Side-chain changes in a minibinder against a Pseudomonas integrating conjugative element protein

The target was an integrating conjugative element protein from Pseudomonas.

Target sequence: MCALRRFFTVMSFLTMTVLFPASHPHAADRSSSGSDGKVVVYTTSQIALTHVPAGVTIISLDRLREIEAQMSKGLPANARQATLIIQQRMKTPEWLQLQSQLRDASDGVAQAKVAGIQKLPAVTVDNTYVVYGVANVTAALQQIEHARARQ

Starting binder sequence: QRDSARERFKDLRVLRLIFEILFRQNPDLREEDKRFFYEALDFIYDLYDPYFDSDDGGDDDGDGNEVHPIPPNREAERGYRRFFRLLIRLLRR

A model of the two together, with the target as the first chain:
């Protein structure tokens, strides 16, 4: 009989992964940009953004597909059996963390839908202006600033 | 005309099952709130689907310089607020 094996039940030290980093190491103070409004960048994990100022909100729109892939592991093709397994997973403590991630990812998609985002990456200012296809965020912001000055 | 992102939502099988479970647990939710949720999920396929994005490549003569307005949309904003209340209710913790 091995008393040591029962002893091994799950001392999982959950690392509190910071779901929102406080910020980047504030490489640049964006207060000098022509906009002190809200900057939101819509992207995916496959797009390499560059020159991202401090204070920019980044919404990665492929988070739902990532959560789907994670939750799909080990599920049978039969929908009824899969539902029973999912219901059990939704009773675990790990589900509480996934709920938060799912909520944040769903909210990000809804924001993009409301803004009418059509391509990625998309750099927006004040939900009023958008530049598509420019991964250099500072450059996209300068383009928006330039266009605002001409209106 | 039904090259729709709704059909591709079926690729999110597990998320669909999760929300079906959550909707059954909340029967007093309105149908329009449930519909808005599914429309938002369908939208994601349009954004990062490489197939959907391929039509832009041909005429980007001034790409990266073109700033587009985002027109105000009160109806979309109301839909978003309902959706956000739905998310908080279904995914509290």
């Amino acid at each position: 009989m091995c008393a040591l094996r029962r002893f091994f039940t799950v001392m999982s030290f959950l690392t509190m992964t910071v779901l929102f980093p406080a910020s980047h190491p504030h490489a640049a103070d964006r207060s000098s940009s022509g906009s002190d409004g809200k900057v939101v960048v819509y992207t995916t994990s496959q797009i390499a953004l560059t020159h991202v100022p401090a204070g920019v909100t980044i919404i990665s729109l492929d988070r739902l597909r990532e959560i789907e892939a994670q939750m799909s592991k080990g599920l049978p093709a039969n929908a009824r059996q899969a539902t029973l397994i999912i219901q059990q997973r939704m009773k675990t403590p790990e589900w509480l963390q996934l709920q938060s991630q799912l909520r944040d990812a769903s909210d990000g998609v809804a924001q993009a839908k409301v803004a009418g985002i059509q391509k990625l990456p998309a750099v927006t200012v004040d939900n009023t202006y958008v530049v598509y296809g420019v991964a250099n965020v500072t450059a996209a912001l300068q383009q928006i600033e330039h266009a605002r000055a001409r209106q | 005309q039904r090259d729709s992102a709704r059909e591709r939502f079926k690729d999110l099988r597990v998320l669909r099952l999760i929300f079906e479970i959550l909707f059954r647990q909340n029967p007093d939710l309105r149908e329009e709130d449930k519909r808005f949720f599914y429309e938002a999920l369908d939208f994601i396929y349009d954004l990062y689907d490489p197939y959907f994005d391929s039509d832009d490549g041909g005429d980007d003569d001034g790409d990266g310089n073109e700033v587009h307005p985002i027109p105000p949309n009160r109806e979309a904003e109301r839909g978003y607020r309902r959706f956000f209340r739905l998310l908080i209710r279904l995914l509290r913790r």

All structures and all shifts in binding were predicted by computation, and none was confirmed by measurement.

1. Carrying L12K, the binder was predicted to bind better than the starting design, which served as the first reference. Its loop residue Leu12 had rested against target Glu68, whereas Lys12 only grazed it. The binder shifted, bringing its Leu17, Leu22 and Tyr45 onto target Ala82, Trp95 and Leu64, respectively. Lysine suits an acidic neighbour, but so faint a contact did not clearly explain the gain. This variant became the reference.

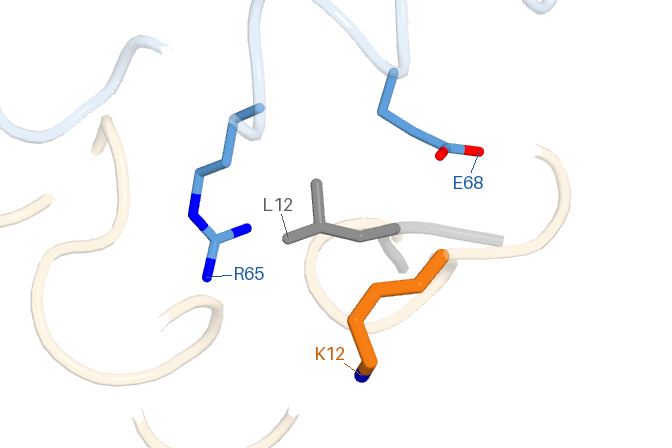
L12K is shown with target Arg65 and Glu68, the old side chain in gray, the new one in orange and the target's residues in blue. Each close-up shows one of several predicted models, with close polar atoms joined by dashes; some don't hold up in repeat predictions, and the text doesn't count them.

2. Of the two, the reference and the Y45V/F84L variant, the better predicted binder was the variant. In binder helix 3, Tyr45 had touched target Leu64 and Arg65, while Val45 made no lasting contact. In helix 4, Phe84 had lain against target Arg103, and Leu84 lay against Asp107 instead. Binder Leu15 and Phe19 gained target Leu64 and Leu102. The smaller side chains may have let the helices settle better, though neither was tested alone. Both changes were carried forward.

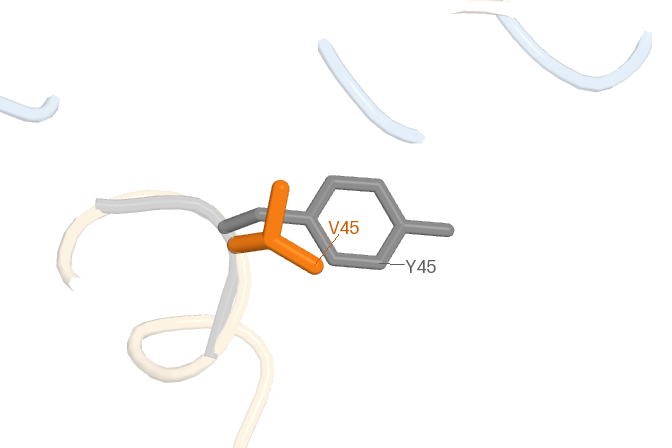
Y45V is shown with the old binder laid onto the new pose and no target residue near enough to draw.

3. The I18F/E66S/V67W/Y80T variant, modelled in complex with the target, seemed no different from the reference as a binder. In helix 2, Phe18 kept target Met90 and Trp95 but exchanged Met71 for Ile86 and Gln99. In the binder's long loop, Ser66 stayed peripheral, and Trp67 held only target Tyr129 and Ala147 of the patch valine had covered. Thr80 in helix 4 lost tyrosine's hydrogen bond to target Asp107. Gains and losses may have cancelled, and the reference stood.

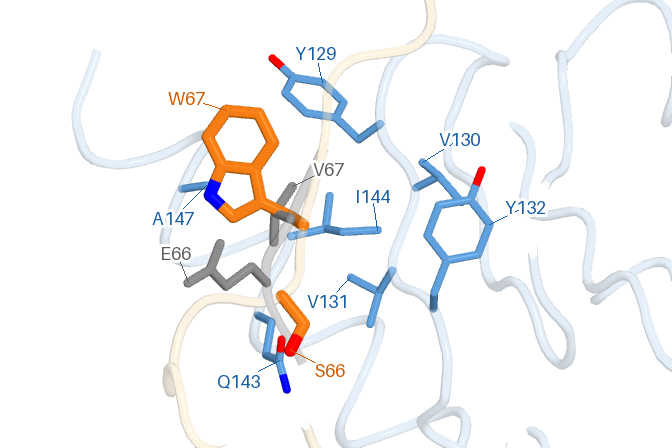
V67W and E66S are shown with target Tyr129 to Tyr132, Gln143, Ile144 and Ala147.

4. For the V14N/L17Q/A40H/F43W variant, predicted affinity fell relative to the reference. Val14 in helix 2 had packed against target Met71 and Ser72; Asn14 hydrogen-bonded to target Glu68 and Ser72 but left the methionine. Binder Gln17 remained marginal, His40 made no stable contact, and Trp43 met target Lys113 as phenylalanine had. Because an amide must shed water to enter an interface, its hydrogen bonds may not have repaid the lost nonpolar contact. The changes were discarded.

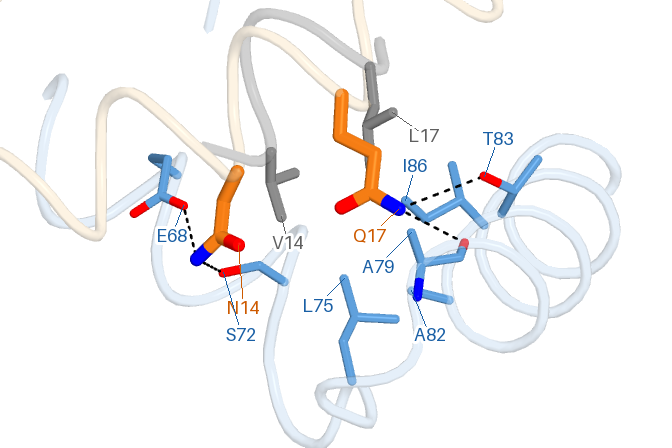
V14N and L17Q are shown with target Glu68, Ser72, Leu75, Ala79, Ala82, Thr83 and Ile86.

5. With F36V/L91W, predicted binding deteriorated sharply versus the reference. Binder position 36 had no stable contact before or after. Leu91 in helix 4 had nestled among target Trp95, Gln99, Leu102 and Arg103, and Trp91 lost both the Trp95 contact and a backbone hydrogen bond to Arg103. The indole was plausibly too bulky for this site, although an effect of F36V could not be excluded. The reference was retained.

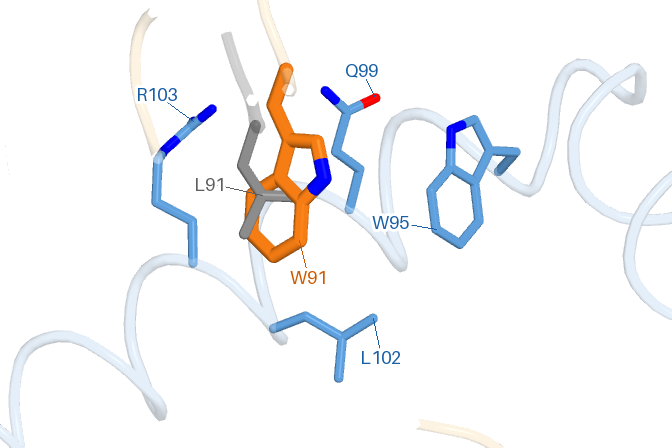
L91W is shown with target Trp95, Gln99, Leu102 and Arg103.

6. Carrying V67L, the binder was unchanged in predicted binding relative to the reference. Leu67 in the loop kept valine's contacts with target Tyr129, Val131, Ile144 and Ala147 but lost Gln143, while binder Glu66 gained a backbone hydrogen bond with target Tyr132. This largely hydrophobic patch appeared to accept either aliphatic residue. The change was not kept.

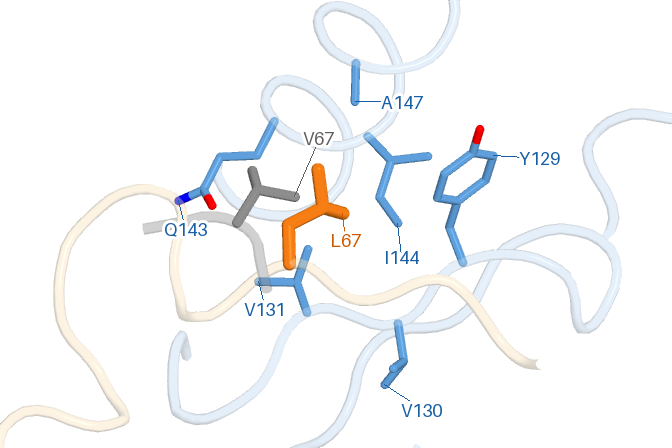
V67L is shown with target Tyr129 to Val131, Gln143, Ile144 and Ala147.

7. Of the reference and the F43Q/I44S/I70N/A76W variant, neither was predicted to bind better. Binder Ile70 had filled a site formed by target Ala115, Thr124 and Asn127 to Val130. Asn70 still packed against target Thr128 to Val130, kept the backbone pairing with Thr128, and hydrogen-bonded to the Ala115 backbone. Gln43 and Ser44 loosened the contacts of helix 3, while Trp76 in helix 4 settled on target Lys113 and Val114, perhaps in compensation. The reference stayed in place.

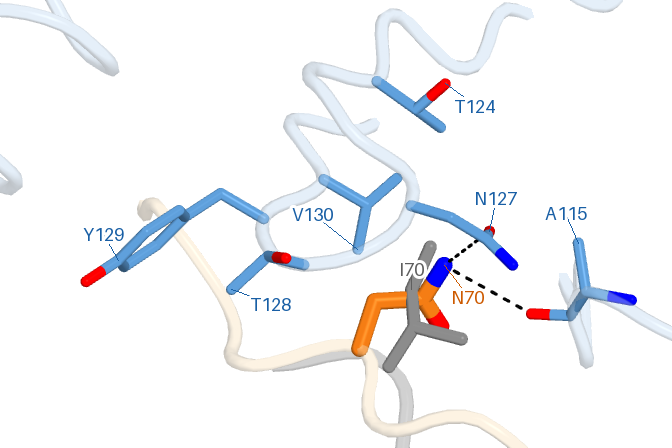
I70N is shown with target Ala115, Thr124 and Asn127 to Val130.

8. The H68Y variant, modelled with the target, seemed to bind about as well as the reference. Histidine and tyrosine at this loop position both lay against target Tyr132 and paired backbone to backbone with target Val130. A main-chain bond needs no particular side chain, which probably helped one ring substitute for the other. His68 was retained in the binder.

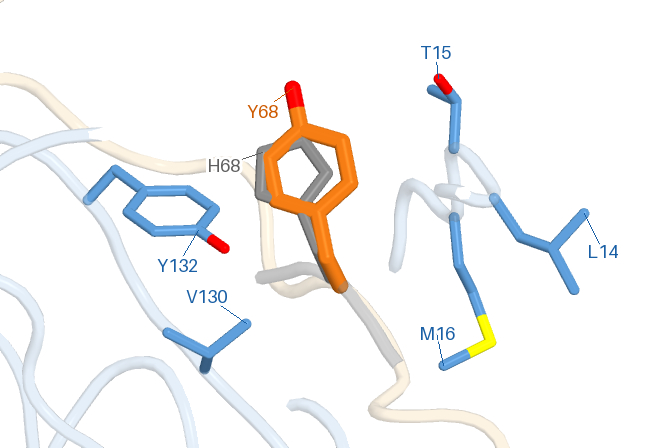
H68Y is shown with target Leu14, Thr15, Met16, Val130 and Tyr132.

9. For the F43I variant, computed affinity stayed level with the reference. Ile43 in helix 3 still leaned on target Lys113, though the backbone hydrogen bond to that residue disappeared. The nonpolar stem of lysine can pack against either side chain, and neither the ring nor that bond appeared essential. The change was not adopted.

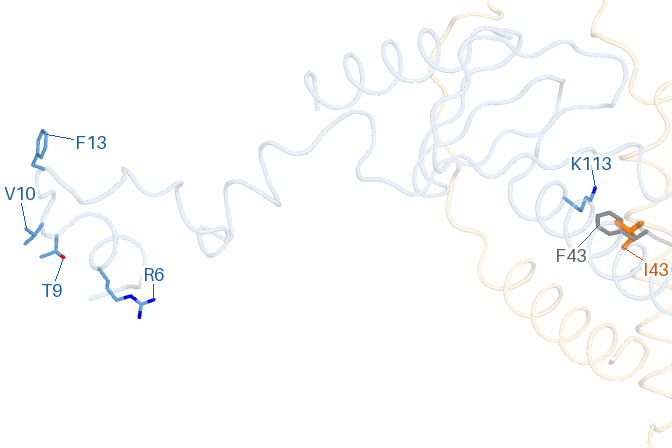
F43I is shown with target Arg6, Thr9, Val10, Phe13 and Lys113.

10. With F43A/N73A/A76E/L90P, modelled binding deteriorated greatly versus the reference. Binder Ala43 scarcely reached target Lys113, Ala73 remained peripheral, and Glu76 had no stable partner. Pro90 touched target Arg103, but proline lacks the amide hydrogen that a helix uses and may have distorted helix 4. Consistent with this, binder Tyr80 lost its hydrogen bond to target Asp107, and binder Phe83 left target Ala110. No single cause was isolated, and the set was dropped.

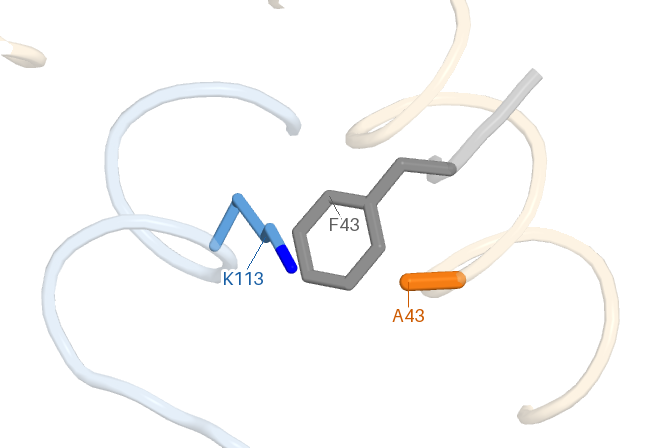
F43A is shown with target Lys113, the old binder laid onto the new pose.

11. Carrying I21Y/G79K/R82N/L91Y, the binder was impaired in predicted binding relative to the reference. Tyr21 in helix 2 kept target Met90 but lost Gln87, and binder positions 79 and 82 stayed out of contact. Tyr91 lay against target Ser100 and Arg103, giving up leucine's contacts with Trp95, Gln99 and Leu102. As in variant 5, an aromatic residue seemed to fit this site poorly, although other changes again accompanied it. None was kept.

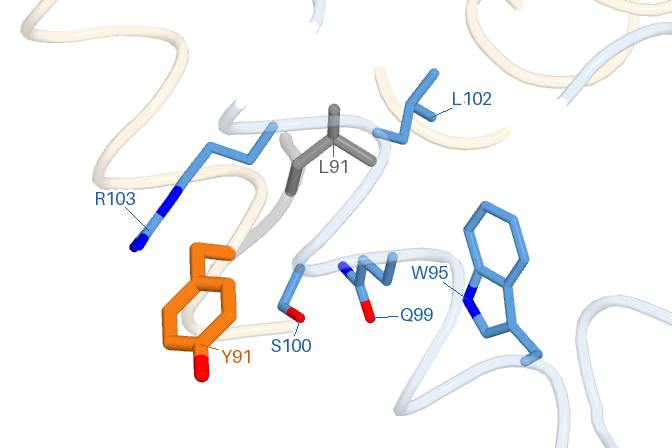
L91Y is shown with target Trp95, Gln99, Ser100, Leu102 and Arg103.

12. Of the reference and the R24M/L87F variant, the better predicted binder was the reference, by a wide margin. Binder position 24 only brushed target Gln87 in either form. Leu87 in helix 4 had sat on target Arg103, Ser106 and Asp107; Phe87 exchanged Asp107 for Leu102, and binder Leu91 lost target Trp95. The larger ring may have displaced the end of the helix. The reference stood.

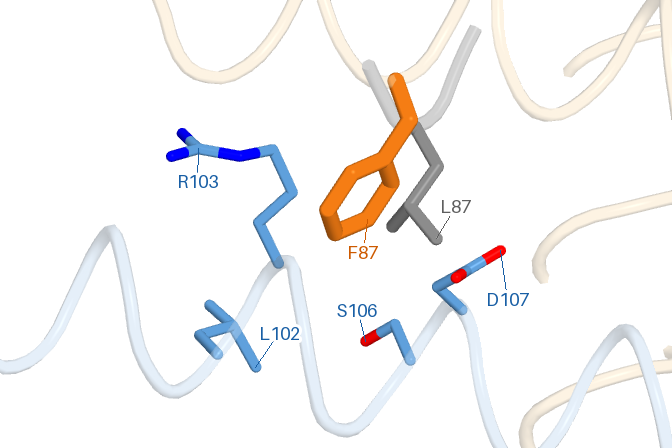
L87F is shown with target Leu102, Arg103, Ser106 and Asp107.

13. The Y48A/H68L/N73E/R82I variant, modelled in the complex, seemed a much weaker binder than the reference. Ala48 in helix 3 kept target Leu61 but lost tyrosine's contact with Arg65. Binder Leu68 preserved histidine's contacts, and Glu73 and Ile82 had no stable partners. As the binder shifted, its Ile18 and Phe19 left target Met90 and Leu102. That lost hydrophobic packing may have mattered, but the contacts at the changed positions did not explain so large a decline. The variant was set aside.

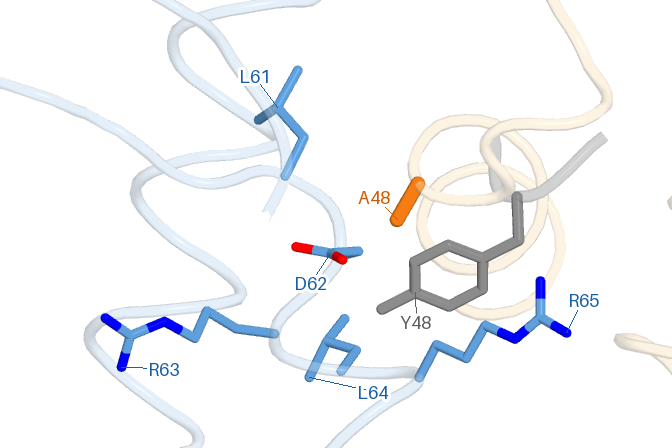
Y48A is shown with target Leu61 to Arg65.

14. For the F52K/E77R variant, expected affinity fell below that of the reference. Phe52 in the binder's loop had covered target Leu61, whereas Lys52 found no lasting contact. Binder position 77 merely skimmed target Val114 with either charge. Loss of a hydrophobic contact was therefore the likelier cause, and neither change was carried forward.

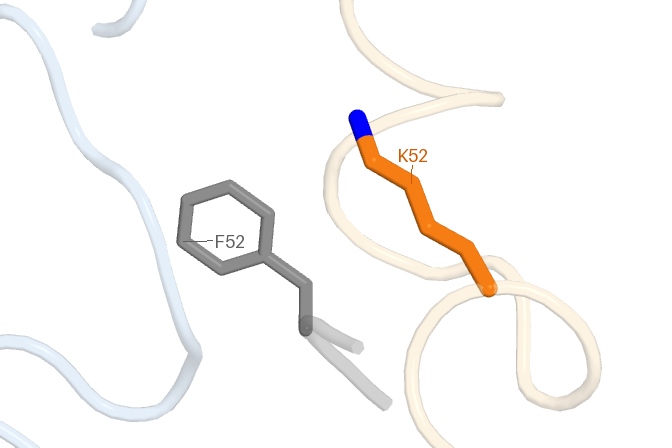
F52K is shown with the old binder laid onto the new pose and no target residue within drawing range.

15. With L15V/F52L/E66L/L87P, predicted binding deteriorated steeply versus the reference. The shorter Val15 in helix 2 kept target Glu68 but no longer reached Leu64 or Leu102. Binder Leu52 left target Leu61, and Pro87 lost all of leucine's stable contacts, probably disturbing helix 4 as well. Binder Leu66 gained target Gln143, apparently too little to offset these losses. The reference was retained.

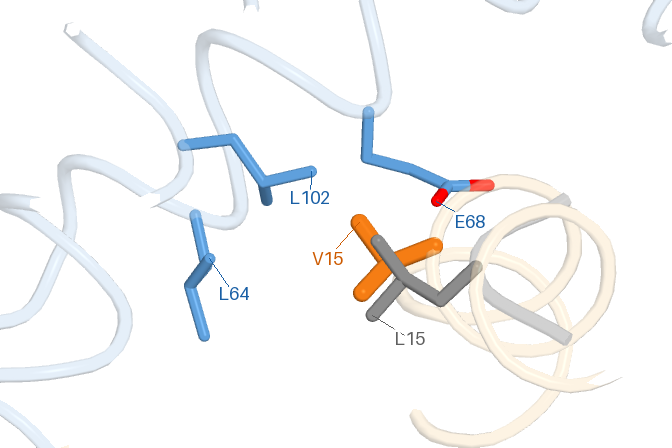
L15V is shown with target Leu64, Glu68 and Leu102.

16. Carrying Y51N/I70S/E75V/E77D, the binder was predicted to bind less well than the reference. Binder positions 51, 75 and 77 had little or no contact in either form. Ser70 made the same hydrogen bonds to target Ala115 and Thr128 as Asn70 had in variant 7, but lacked its packing along target Thr128 to Val130. The comparison suggested that this site needed sufficient bulk more than strict hydrophobicity. The changes were discarded.

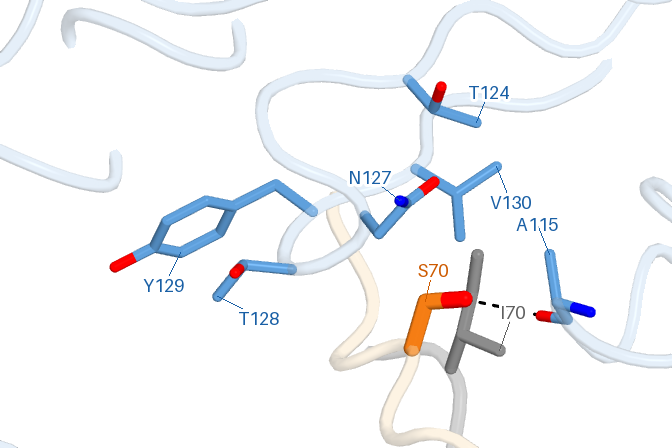
I70S is shown with target Ala115, Thr124 and Asn127 to Val130.

17. Of the reference and the A40F/Y48A/Y51I/F52W variant, the better predicted binder was the variant. Binder Trp52 kept target Leu61 and extended onto Gln118, Lys119 and Leu120. Ala48 met target Leu64 and Val109 in place of tyrosine's Leu61 and Arg65, and binder Asp46 gained a salt bridge with target Lys113. Phe40 made only glancing contacts, and Ile51 no stable ones. The broad indole was a plausible contributor, though it was not tested alone. Y48A had also appeared in variant 13, so its own value remained uncertain. All four changes entered the reference.

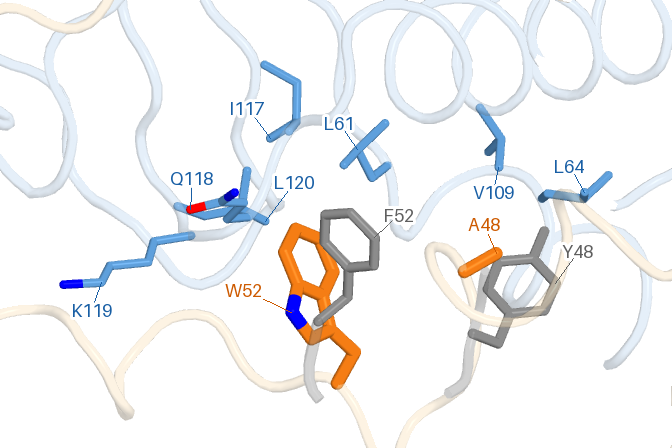
Y48A and F52W are shown with target Leu61, Leu64, Val109 and Ile117 to Leu120.

18. The F19L/E66A/A76G/L84A variant, modelled with the target, seemed a far weaker binder than the new reference. Leu19 in helix 2 lost phenylalanine's contact with target Leu102. In helix 4, Gly76 almost let go of target Val114, and Ala84 no longer reached target Asp107; loop position 66 remained marginal. Each change removed bulk, and glycine can destabilize a helix, so thinner packing and added flexibility may both have contributed. None was kept.

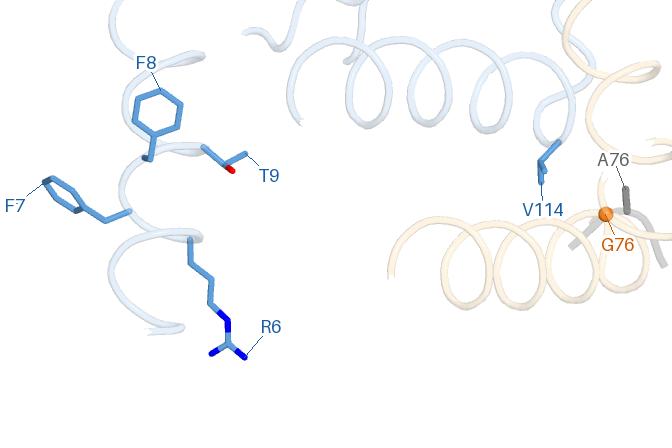
A76G is shown with target Arg6 to Thr9 and Val114.

The best design overall was variant 17, which carried L12K/A40F/Y45V/Y48A/Y51I/F52W/F84L relative to the start. It was predicted to bind far better than the starting design, and its interface was modelled with confidence.

Final binder sequence: QRDSARERFKDKRVLRLIFEILFRQNPDLREEDKRFFYEFLDFIVDLADPIWDSDDGGDDDGDGNEVHPIPPNREAERGYRRFLRLLIRLLRR

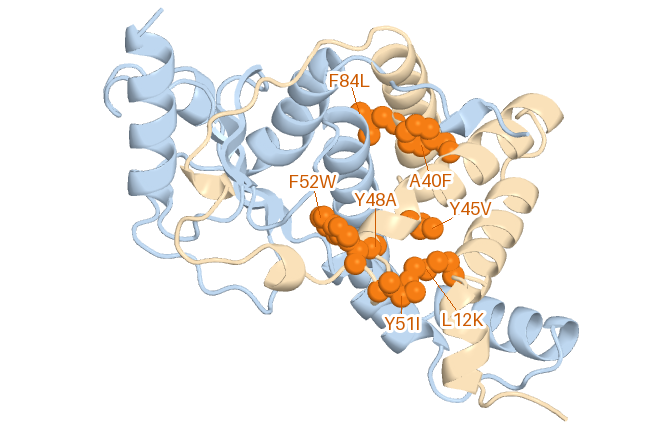
The whole final complex is shown with the target in pale blue, the binder in pale orange and the side chains that differ from the start as orange spheres.

The predictions favored broad, mostly hydrophobic contact with a close match of size. In binder helix 2, nonpolar Val14, Leu15, Ile18, Phe19 and Ile21 covered a target surface that included Leu64, Met71, Met90, Trp95 and Leu102. In helix 4, leucines at 84, 87 and 91 suited the target stretch from Trp95 to Asp107. In helix 3, Ile44, Leu47 and Ala48 lay along target Val109 to Lys113. Binder Lys12 and Asp46 added salt bridges to target Glu68 and Lys113 in the final model.

In the binder's long loop, the predictions favored a large aromatic residue at 52, spanning target Leu61 and Gln118 to Leu120. They also favored enough bulk at 70 to pack on the target strand, with which the backbones of 68 and 70 paired. Binder positions 43, 67 and 68 each tolerated a substitution without predicted gain.

The changes to avoid, all inferred from variants with several changes, were aromatic residues at binder positions 87 and 91, proline or glycine in helix 4, a polar residue at 14, lysine at 52, serine at 70, and shortening of Leu15, Phe19 or Leu84.